The antibody covers a patch on the ACT domain of rat phenylalanine-4-hydroxylase made of one helix, the loops at either end and part of the neighboring strands. Hydrophobic side chains lie there alongside glutamates, a lysine and an arginine.

Target sequence: SLIFSLKEEVGALAKVLRLFEENDINLTHIESRPSRLNKDEYEFFTYLDKRTKPVLGSIIKSLRNDIGATVHELSRDKE

Starting antibody Fv: VH: QVQLVQSGAEVKKPGASVKVSCKASGYTSTYYFMNWVRQAPRQGLEWMGMIVFVIGFTRYAQKFKDRVTMTRDTSTSTVYMELSSLRSEDTAVYYCARTELGRGFSDKMAYWGQGTLVTVSS VL: DIVMTQTPLSLSVTPGQPASISCRSSESLVNSDGFTFLYWYLHKPGQPPQLLIYLASKRYSGVPDRFSGSGSGTDFTLKISRVEAEDVGVYYCMQMLKLLPTFGGGTKVEIK

Co-folded model of the target and the binder:
């Protein structure tokens, strides 16, 4: 699973949605809340399908480098 | 072409709720924002809130956040806006409007529904 | 919230003459990538609003080239080089930089 945070801007959210669409990511569960660490940001929590695993590294790289999101991959994906 | 078709006009009494629907057709992607914008008589356009269709994430204007709920049904490509505790000031035409997610930051709110008149009278 | 202020409140224009509408935002509308999230709409009675200009200066598909947008930062202008009868209506600027978009108060354009 994946946690990432974004600025409260249309452009940032739009970039994430385009990234997910381009990689055919089927979001099975997503939740959001205001960031406790960064004012004006939202945190998103999601599970990613096993079919996403081959592209997960590039998705995380794009989230961090192209969008500027803070990204954490959770250890549950190891099971 | 993308078409947004809204539910029909409603007449309500103060204190009631109204739920307006907006059905998208002619488009297969779920990656868009649906906005709700209203115009009261002799007033300007007023943004009320939006829902990100694919994930259900919502944001509401501060003025409406305690009275508005936006939901979607992915199986029917339909978005709903419910406004509760209606007042006469809520008499307005309510529009749904879709933010298209374009490449290269060309995001734009170009497709609008036909509008739904909601009249609140005692 | 970002406040959008339009001037004038109304314009009465002789057909074929130019018109100019101003919009000022309370904050810069430029994002970290250098794009300006300012939009212009025309709202005619009995119709939904129509997008004219996006990203401050780009004409939407099907919009005549007599419409042009300019400006950056906090000051923006919509110009109509030659006003036609079909251009009558209320013009709105709108920002979509933040997840909470806001509209200007509108400028009514009439033919005299």
């Amino acid at each position: 699973s994946l946690i990432f945070s974004l600025k409260e801007e249309v452009g940032a959210l739009a970039k994430v949605l385009r990234l997910f669409e381009e990689n055919d990511i089927n979001l099975t569960h997503i939740e959001s809340r205001p960031s406790r660490l960064n004012k004006d940001e939202y945190e998103f929590f999601t599970y990613l399908d096993k079919r996403t695993k081959p592209v997960l590294g590039s998705i995380i790289k794009s989230l961090r480098n192209d969008i500027g999101a803070t990204v954490h991959e959770l250890s549950r994906d190891k099971e | 072409q993308v078409q947004l078709v809204q539910s029909g006009a409603e007449v309500k009494k103060p204190g009631a709720s109204v739920k307006v629907s907006c059905k998208a057709s002619g488009y297969t992607s779920t990656y868009y924002f649906m906005n709700w914008v209203r115009q009261a008589p002799r007033q300007g356009l007023e943004w009320m809130g939006m829902i990100v269709f694919v994930i259900g994430f919502t944001r509401y204007a501060q003025k409406f956040k305690d009275r508005v709920t936006m939901t979607r049904d992915t199986s029917t490509s339909t978005v709903y806006m419910e406004l509760s505790s209606l007042r006469s000031e809520d008499t307005a035409v309510y529009y749904c409007a879709r933010t298209e997610l374009g490449r290269g930051f060309s995001d734009k709110m170009a497709y609008w529904g036909q509008g739904t008149l909601v009249t609140v009278s005692s | 919230d970002i406040v959008m202020t339009q001037t004038p409140l109304s314009l009465s224009v002789t057909p074929g003459q130019p018109a100019s509408i101003s919009c000022r935002s309370s904050e810069s509308l430029v994002n970290s990538d250098g794009f300006t999230f300012l939009y212009w709409y025309l709202h005619k009675p009995g119709q939904p609003p129509q997008l004219l200009i996006y990203l401050a200066s780009k004409r939407y598909s099907g919009v005549p080239d007599r419409f042009s947008g300019s400006g950056s930062g906090t000051d923006f202008t919509l110009k109509i080089s030659r006003v036609e009868a079909e251009d009558v209506g209320v013009y709105y600027c709108m920002q979509m930089l933040k997840l909470l978009p806001t509209f200007g108060g509108g400028t009514k354009v009439e033919i005299k």

All structures and outcomes here are computed, with no measured affinity behind them. Numbering runs sequentially along each chain. Antibody residues are marked heavy or light, and all others are the target's. Each candidate is built on and compared with the current lead, initially the starting design.

The first candidate changes heavy phenylalanine 105 to methionine and light leucine 97 to phenylalanine. Predicted binding is slightly stronger. In CDR-H3, the flexible methionine rests against Lys15 as the ring did. In CDR-L3, light Phe97 keeps the backbone hydrogen bond to Val10 and also reaches Glu9, while light Phe37 gains contact with Gly11. The added packing may explain the gain, and both changes carry forward.

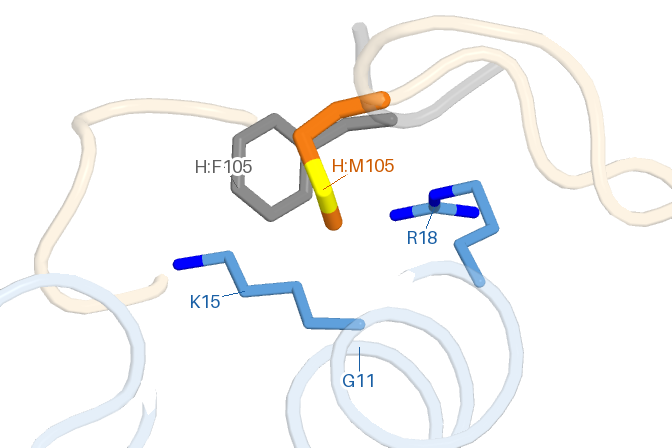
Heavy phenylalanine 105 to methionine near Gly11, Lys15 and Arg18, with the old side chain gray, the new one orange and target residues blue. Throughout, dashed lines are the polar contacts of just the one model drawn; some don't hold up in repeat predictions, and the text doesn't count them.

The next changes are heavy phenylalanine 57 to methionine, heavy methionine 105 to glutamate and light leucine 99 to histidine. Computed binding goes down, so the lead stays. Heavy Phe57 in CDR-H2 lies against Leu13, Ser32, Tyr42 and Phe44; in the shifted pose, its replacement meets Glu9 instead. Light His99 gives up the backbone bond to Glu8 and moves to Ala14, and heavy Glu105 sits against Arg18 rather than Lys15. Lost hydrophobic anchoring is a plausible cause.

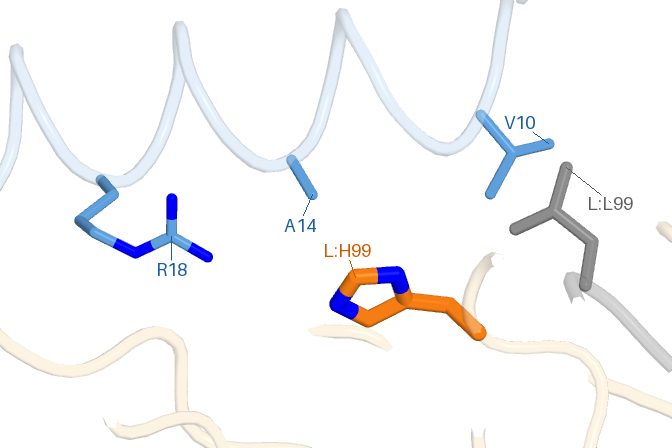
Light leucine 99 to histidine near Val10, Ala14 and Arg18, with the old binder overlaid on the new pose.

With heavy arginine 59 to asparagine, light lysine 98 to threonine and light leucine 99 to glutamine, predicted affinity is far lower, and the candidate is dropped. No reliable pose emerges, leaving only the old contacts as clues. Asparagine cannot reproduce heavy Arg59's salt bridge to Glu8, and glutamine puts a polar group where light Leu99 meets Val10 and Leu13.

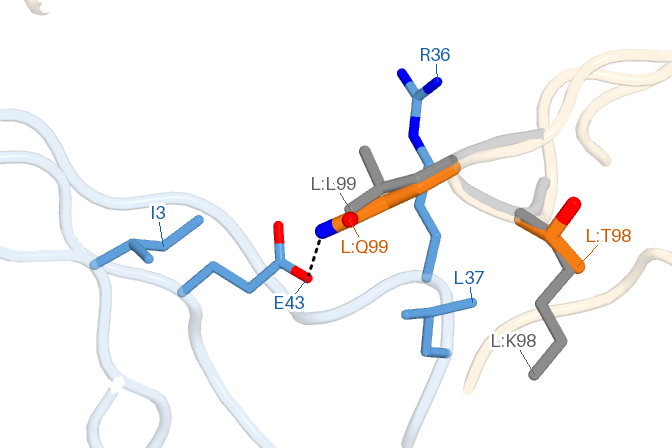
Light leucine 99 to glutamine and light lysine 98 to threonine, with Ile3, Arg36, Leu37 and Glu43 drawn and the old binder overlaid on the new pose.

Changing heavy isoleucine 55 to leucine, heavy phenylalanine 57 to histidine and heavy methionine 105 to glutamate is predicted to diminish binding greatly. The antibody's placement becomes uncertain, and the lead stands. Heavy Ile55 normally fits against Leu27 and Ile30. Altering its branching while making the ring at heavy 57 smaller and more polar may spoil this largely hydrophobic fit, though the glutamate could also contribute.

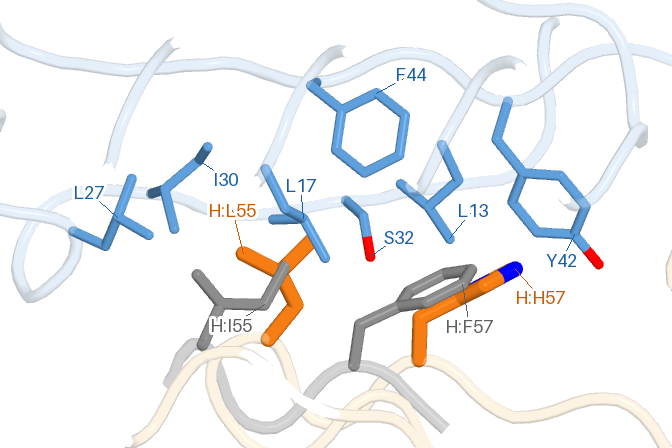
Heavy isoleucine 55 to leucine and heavy phenylalanine 57 to histidine, with Leu13, Leu27, Ile30, Tyr42 and Phe44.

Another candidate combines heavy phenylalanine 33 to tryptophan, light asparagine 31 to isoleucine and light phenylalanine 37 to valine. Predicted binding is far weaker, with no trustworthy pose, and nothing is kept. In the lead, heavy Phe33 of CDR-H1 contacts Val10, Leu13 and Leu17, light Phe37 touches Gly11, and light Asn31 has no consistent partner. Tryptophan may crowd the helix, or valine may leave a gap.

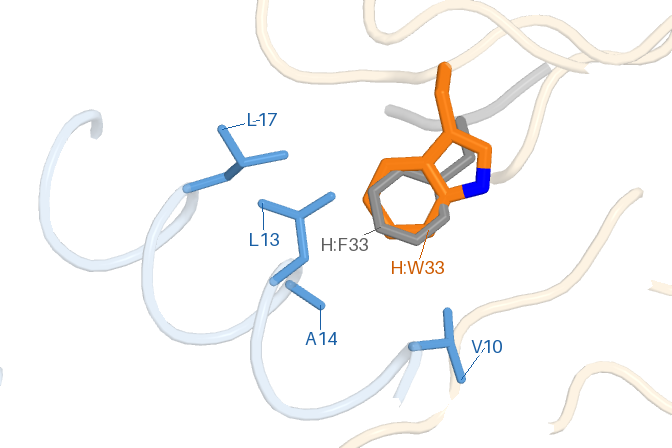
Heavy phenylalanine 33 to tryptophan, with Val10, Leu13, Ala14 and Leu17.

Now take heavy tyrosine 31 to phenylalanine, heavy aspartate 107 to isoleucine and light lysine 98 to arginine. Computed binding goes up, making this the current lead. Without the hydroxyl, heavy Phe31 loses a hydrogen bond to the Ile25 backbone but lies along Leu17, Arg18 and Glu21. Heavy Ile107 trades a salt bridge with Arg18 for hydrophobic contact with Val10, and light Arg98 forms a salt bridge with Glu9, which lysine only grazed. Together the gains apparently outweigh the losses, which include heavy Ser29's hydrogen bond to Glu21.

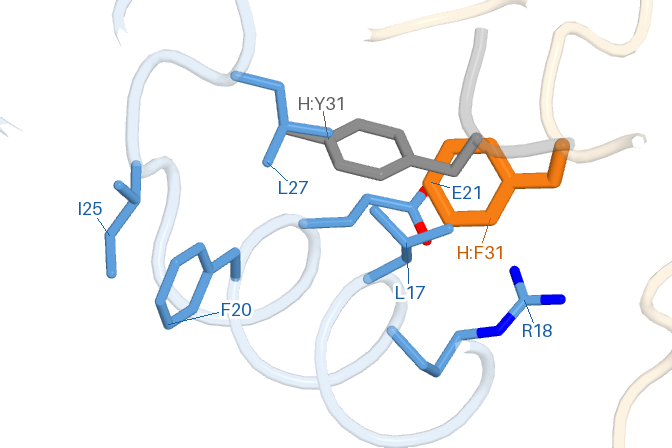
Heavy tyrosine 31 to phenylalanine, with Leu17, Arg18, Phe20, Glu21 and Ile25.

After heavy arginine 103 to tyrosine, light asparagine 31 to aspartate and light arginine 98 to lysine, predicted affinity is slightly lower. Salt bridges from heavy Arg103 to Glu22 and from light Arg98 to Glu9 disappear, and light Asp31 finds no steady partner. New hydrogen bonds elsewhere, to Glu21 and Arg18, may soften the loss. The lead is unchanged.

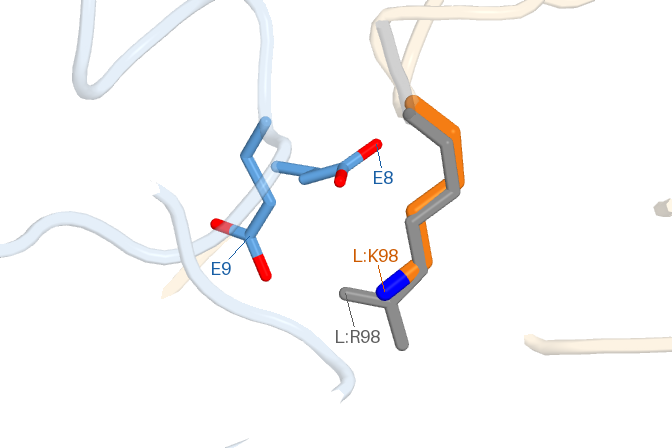
Light arginine 98 to lysine, with Glu8 and Glu9.

Pairing heavy phenylalanine 33 to leucine with heavy valine 54 to isoleucine leaves predicted binding about the same, and the lead stays. The smaller leucine lets go of Val10 and Leu13, while heavy Ile54 touches Leu27 as valine did. Fresh contacts, including light Leu99 against Tyr42, may compensate.

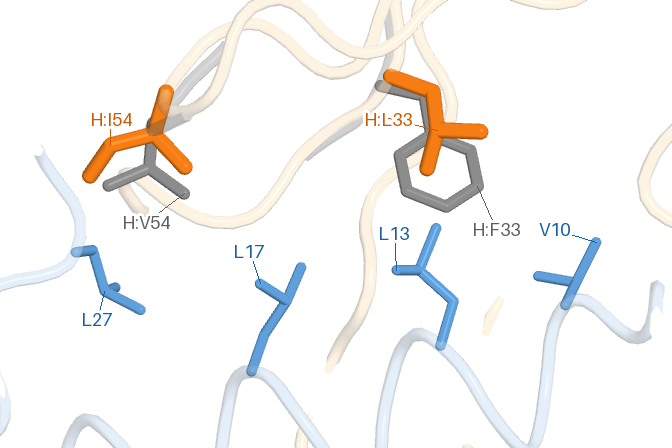
Heavy phenylalanine 33 to leucine and heavy valine 54 to isoleucine, with Val10, Leu13, Leu17 and Leu27.

The combination of heavy valine 52 to alanine, heavy valine 54 to isoleucine and light proline 101 to serine is predicted to boost binding, and becomes the current lead. Heavy Ile54 now spans Leu17 as well as Leu27, an apt use of its extra carbon. Heavy Val52 only brushed the target, and neither heavy Ala52 nor light Ser101 makes steady contact. Since the same isoleucine brought no net gain in the previous candidate, its companions may matter, in ways the contacts do not reveal.

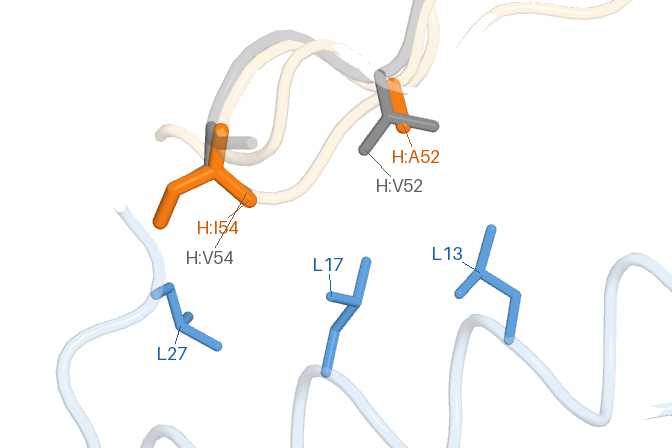
Heavy valine 54 to isoleucine and heavy valine 52 to alanine, with Leu13, Leu17 and Leu27.

Next come heavy phenylalanine 31 to glutamine, heavy phenylalanine 33 to tyrosine and heavy arginine 103 to tyrosine. Computed binding holds roughly level, and none is adopted. Heavy Gln31 hydrogen-bonds to Glu21 and the Leu17 backbone, heavy Tyr33 to the backbone of Val10 and Ala14, and heavy Tyr103 to Arg18. These bonds may only repay the lost Glu22 salt bridge and the cost of taking polar groups out of water.

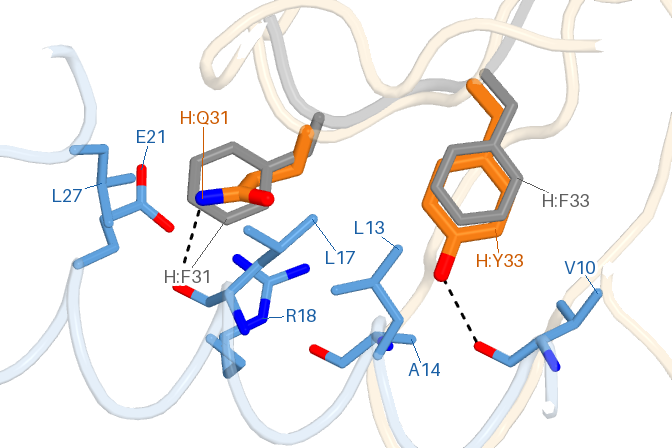
Heavy phenylalanine 31 to glutamine and heavy phenylalanine 33 to tyrosine, with Val10, Ala14, Leu17 and Glu21.

With heavy phenylalanine 31 to aspartate, heavy glycine 102 to leucine and light arginine 98 to tyrosine, predicted binding is much weaker. No dependable pose results, and the lead remains. Aspartate would replace a ring on Leu17 with a negative charge near Glu21, and leucine may distort CDR-H3 where glycine skirts Arg18. Light Arg98 only grazes the target in this lead, making its replacement a less obvious cause.

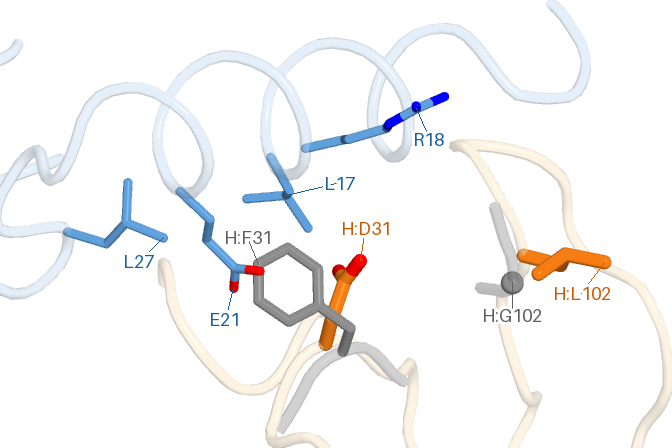
Heavy phenylalanine 31 to aspartate and heavy glycine 102 to leucine, with Leu17, Arg18, Glu21 and Leu27.

Consider heavy leucine 101 to tryptophan, heavy arginine 103 to tryptophan and light phenylalanine 97 to asparagine. Predicted affinity is lower, and the candidate is set aside. Heavy Trp101 reaches Leu17 as well as Ala14 but loses the backbone hydrogen bond to Arg18, and heavy Trp103 forfeits the Glu22 salt bridge. Light Asn97 keeps the backbone bond to Val10 without covering Glu9. The extra bulk seems not to make up for these losses.

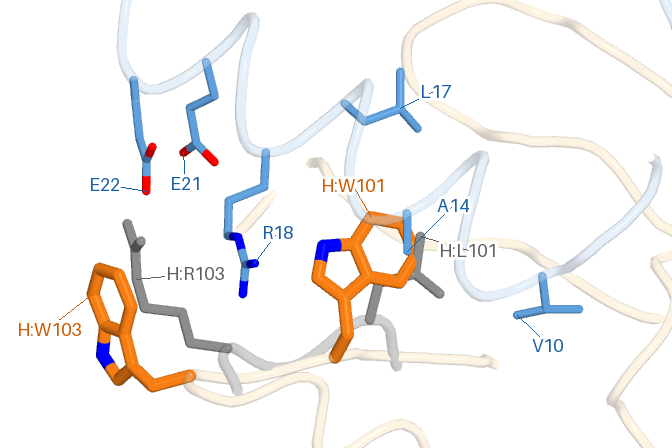
Heavy leucine 101 to tryptophan and heavy arginine 103 to tryptophan, with Ala14, Leu17, Arg18 and Glu22.

Changing heavy arginine 103 to tyrosine and light arginine 98 to lysine scarcely moves computed binding, so the lead stays. Tyrosine gives up the attraction to Glu22, but replaces a like-charge encounter with Arg18 by a hydrogen bond, plausibly an even trade. At light 98, both residues merely skim the target.

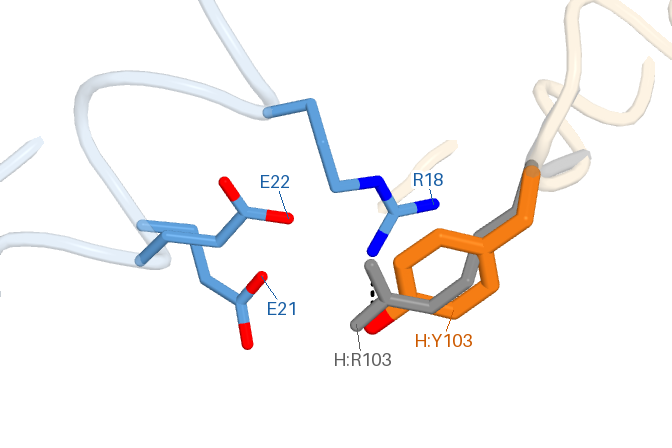
Heavy arginine 103 to tyrosine, with Arg18, Glu21 and Glu22.

For heavy phenylalanine 31 to arginine, heavy phenylalanine 33 to leucine and heavy isoleucine 54 to valine, predicted affinity is about equal to that of the lead, which is retained. Heavy Arg31 preserves the ring's contacts and adds a salt bridge to Glu21, perhaps offset by repulsion from Arg18. Heavy Leu33 keeps Val10 but loses Leu13, while heavy Val54 still reaches Leu17 and Leu27.

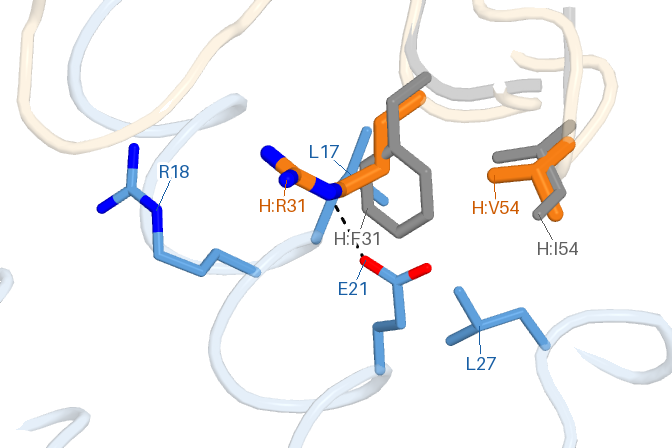
Heavy phenylalanine 31 to arginine and heavy isoleucine 54 to valine, with Leu17, Arg18, Glu21 and Leu27.

A further candidate changes heavy methionine 105 to asparagine and heavy isoleucine 107 to tyrosine. Predicted binding is essentially unchanged, and neither is kept. The shorter asparagine leaves Gly11 and hardly reaches Lys15, while tyrosine extends from Val10 onto Gly11 and Ala14. One position appears to recover what the other gives up.

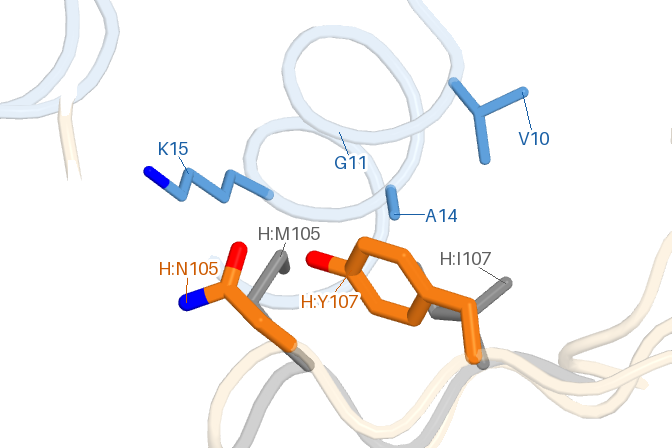
Heavy isoleucine 107 to tyrosine and heavy methionine 105 to asparagine, with Val10, Gly11, Ala14 and Lys15.

The best design overall is the ninth candidate: VH: QVQLVQSGAEVKKPGASVKVSCKASGYTSTFYFMNWVRQAPRQGLEWMGMIAFIIGFTRYAQKFKDRVTMTRDTSTSTVYMELSSLRSEDTAVYYCARTELGRGMSIKMAYWGQGTLVTVSS VL: DIVMTQTPLSLSVTPGQPASISCRSSESLVNSDGFTFLYWYLHKPGQPPQLLIYLASKRYSGVPDRFSGSGSGTDFTLKISRVEAEDVGVYYCMQMFRLLSTFGGGTKVEIK

It differs from the start by heavy Phe31, Ala52, Ile54, Met105 and Ile107, and light Phe97, Arg98 and Ser101. Its predicted binding is far stronger than the starting design's, although the modelled interface is only moderately confident.

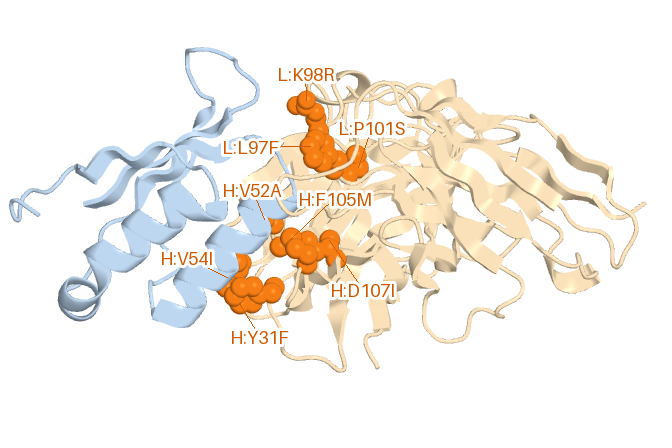
The final complex, with the target pale blue, the binder pale orange and side chains that differ from the start as orange spheres.

For this target, the predictions favor hydrophobic cover over Val10, Leu13, Leu17 and Leu27, bordered by complementary charges. That means phenylalanine at heavy 57 against the strands, aliphatic residues at heavy 54, 55 and 101, and isoleucine or tyrosine at heavy 107. Light Phe97 and light Leu99 combine packing with backbone bonds to Val10 and Glu8, while heavy Arg59 pairs with Glu8 and light Asp33 with Lys15. There is latitude in the combinations tried: heavy 31 accepts phenylalanine, glutamine or arginine, heavy 33 phenylalanine, tyrosine or leucine, and heavy 103 arginine or tyrosine.

The predictions disfavor combinations that replace heavy Phe57 or heavy Arg59, make light 99 polar, put an acid at heavy 31 or 105, or introduce tryptophan at heavy 33 or 101 or leucine at heavy 102. Because each of these changes comes with others, the warnings apply most firmly to the combinations.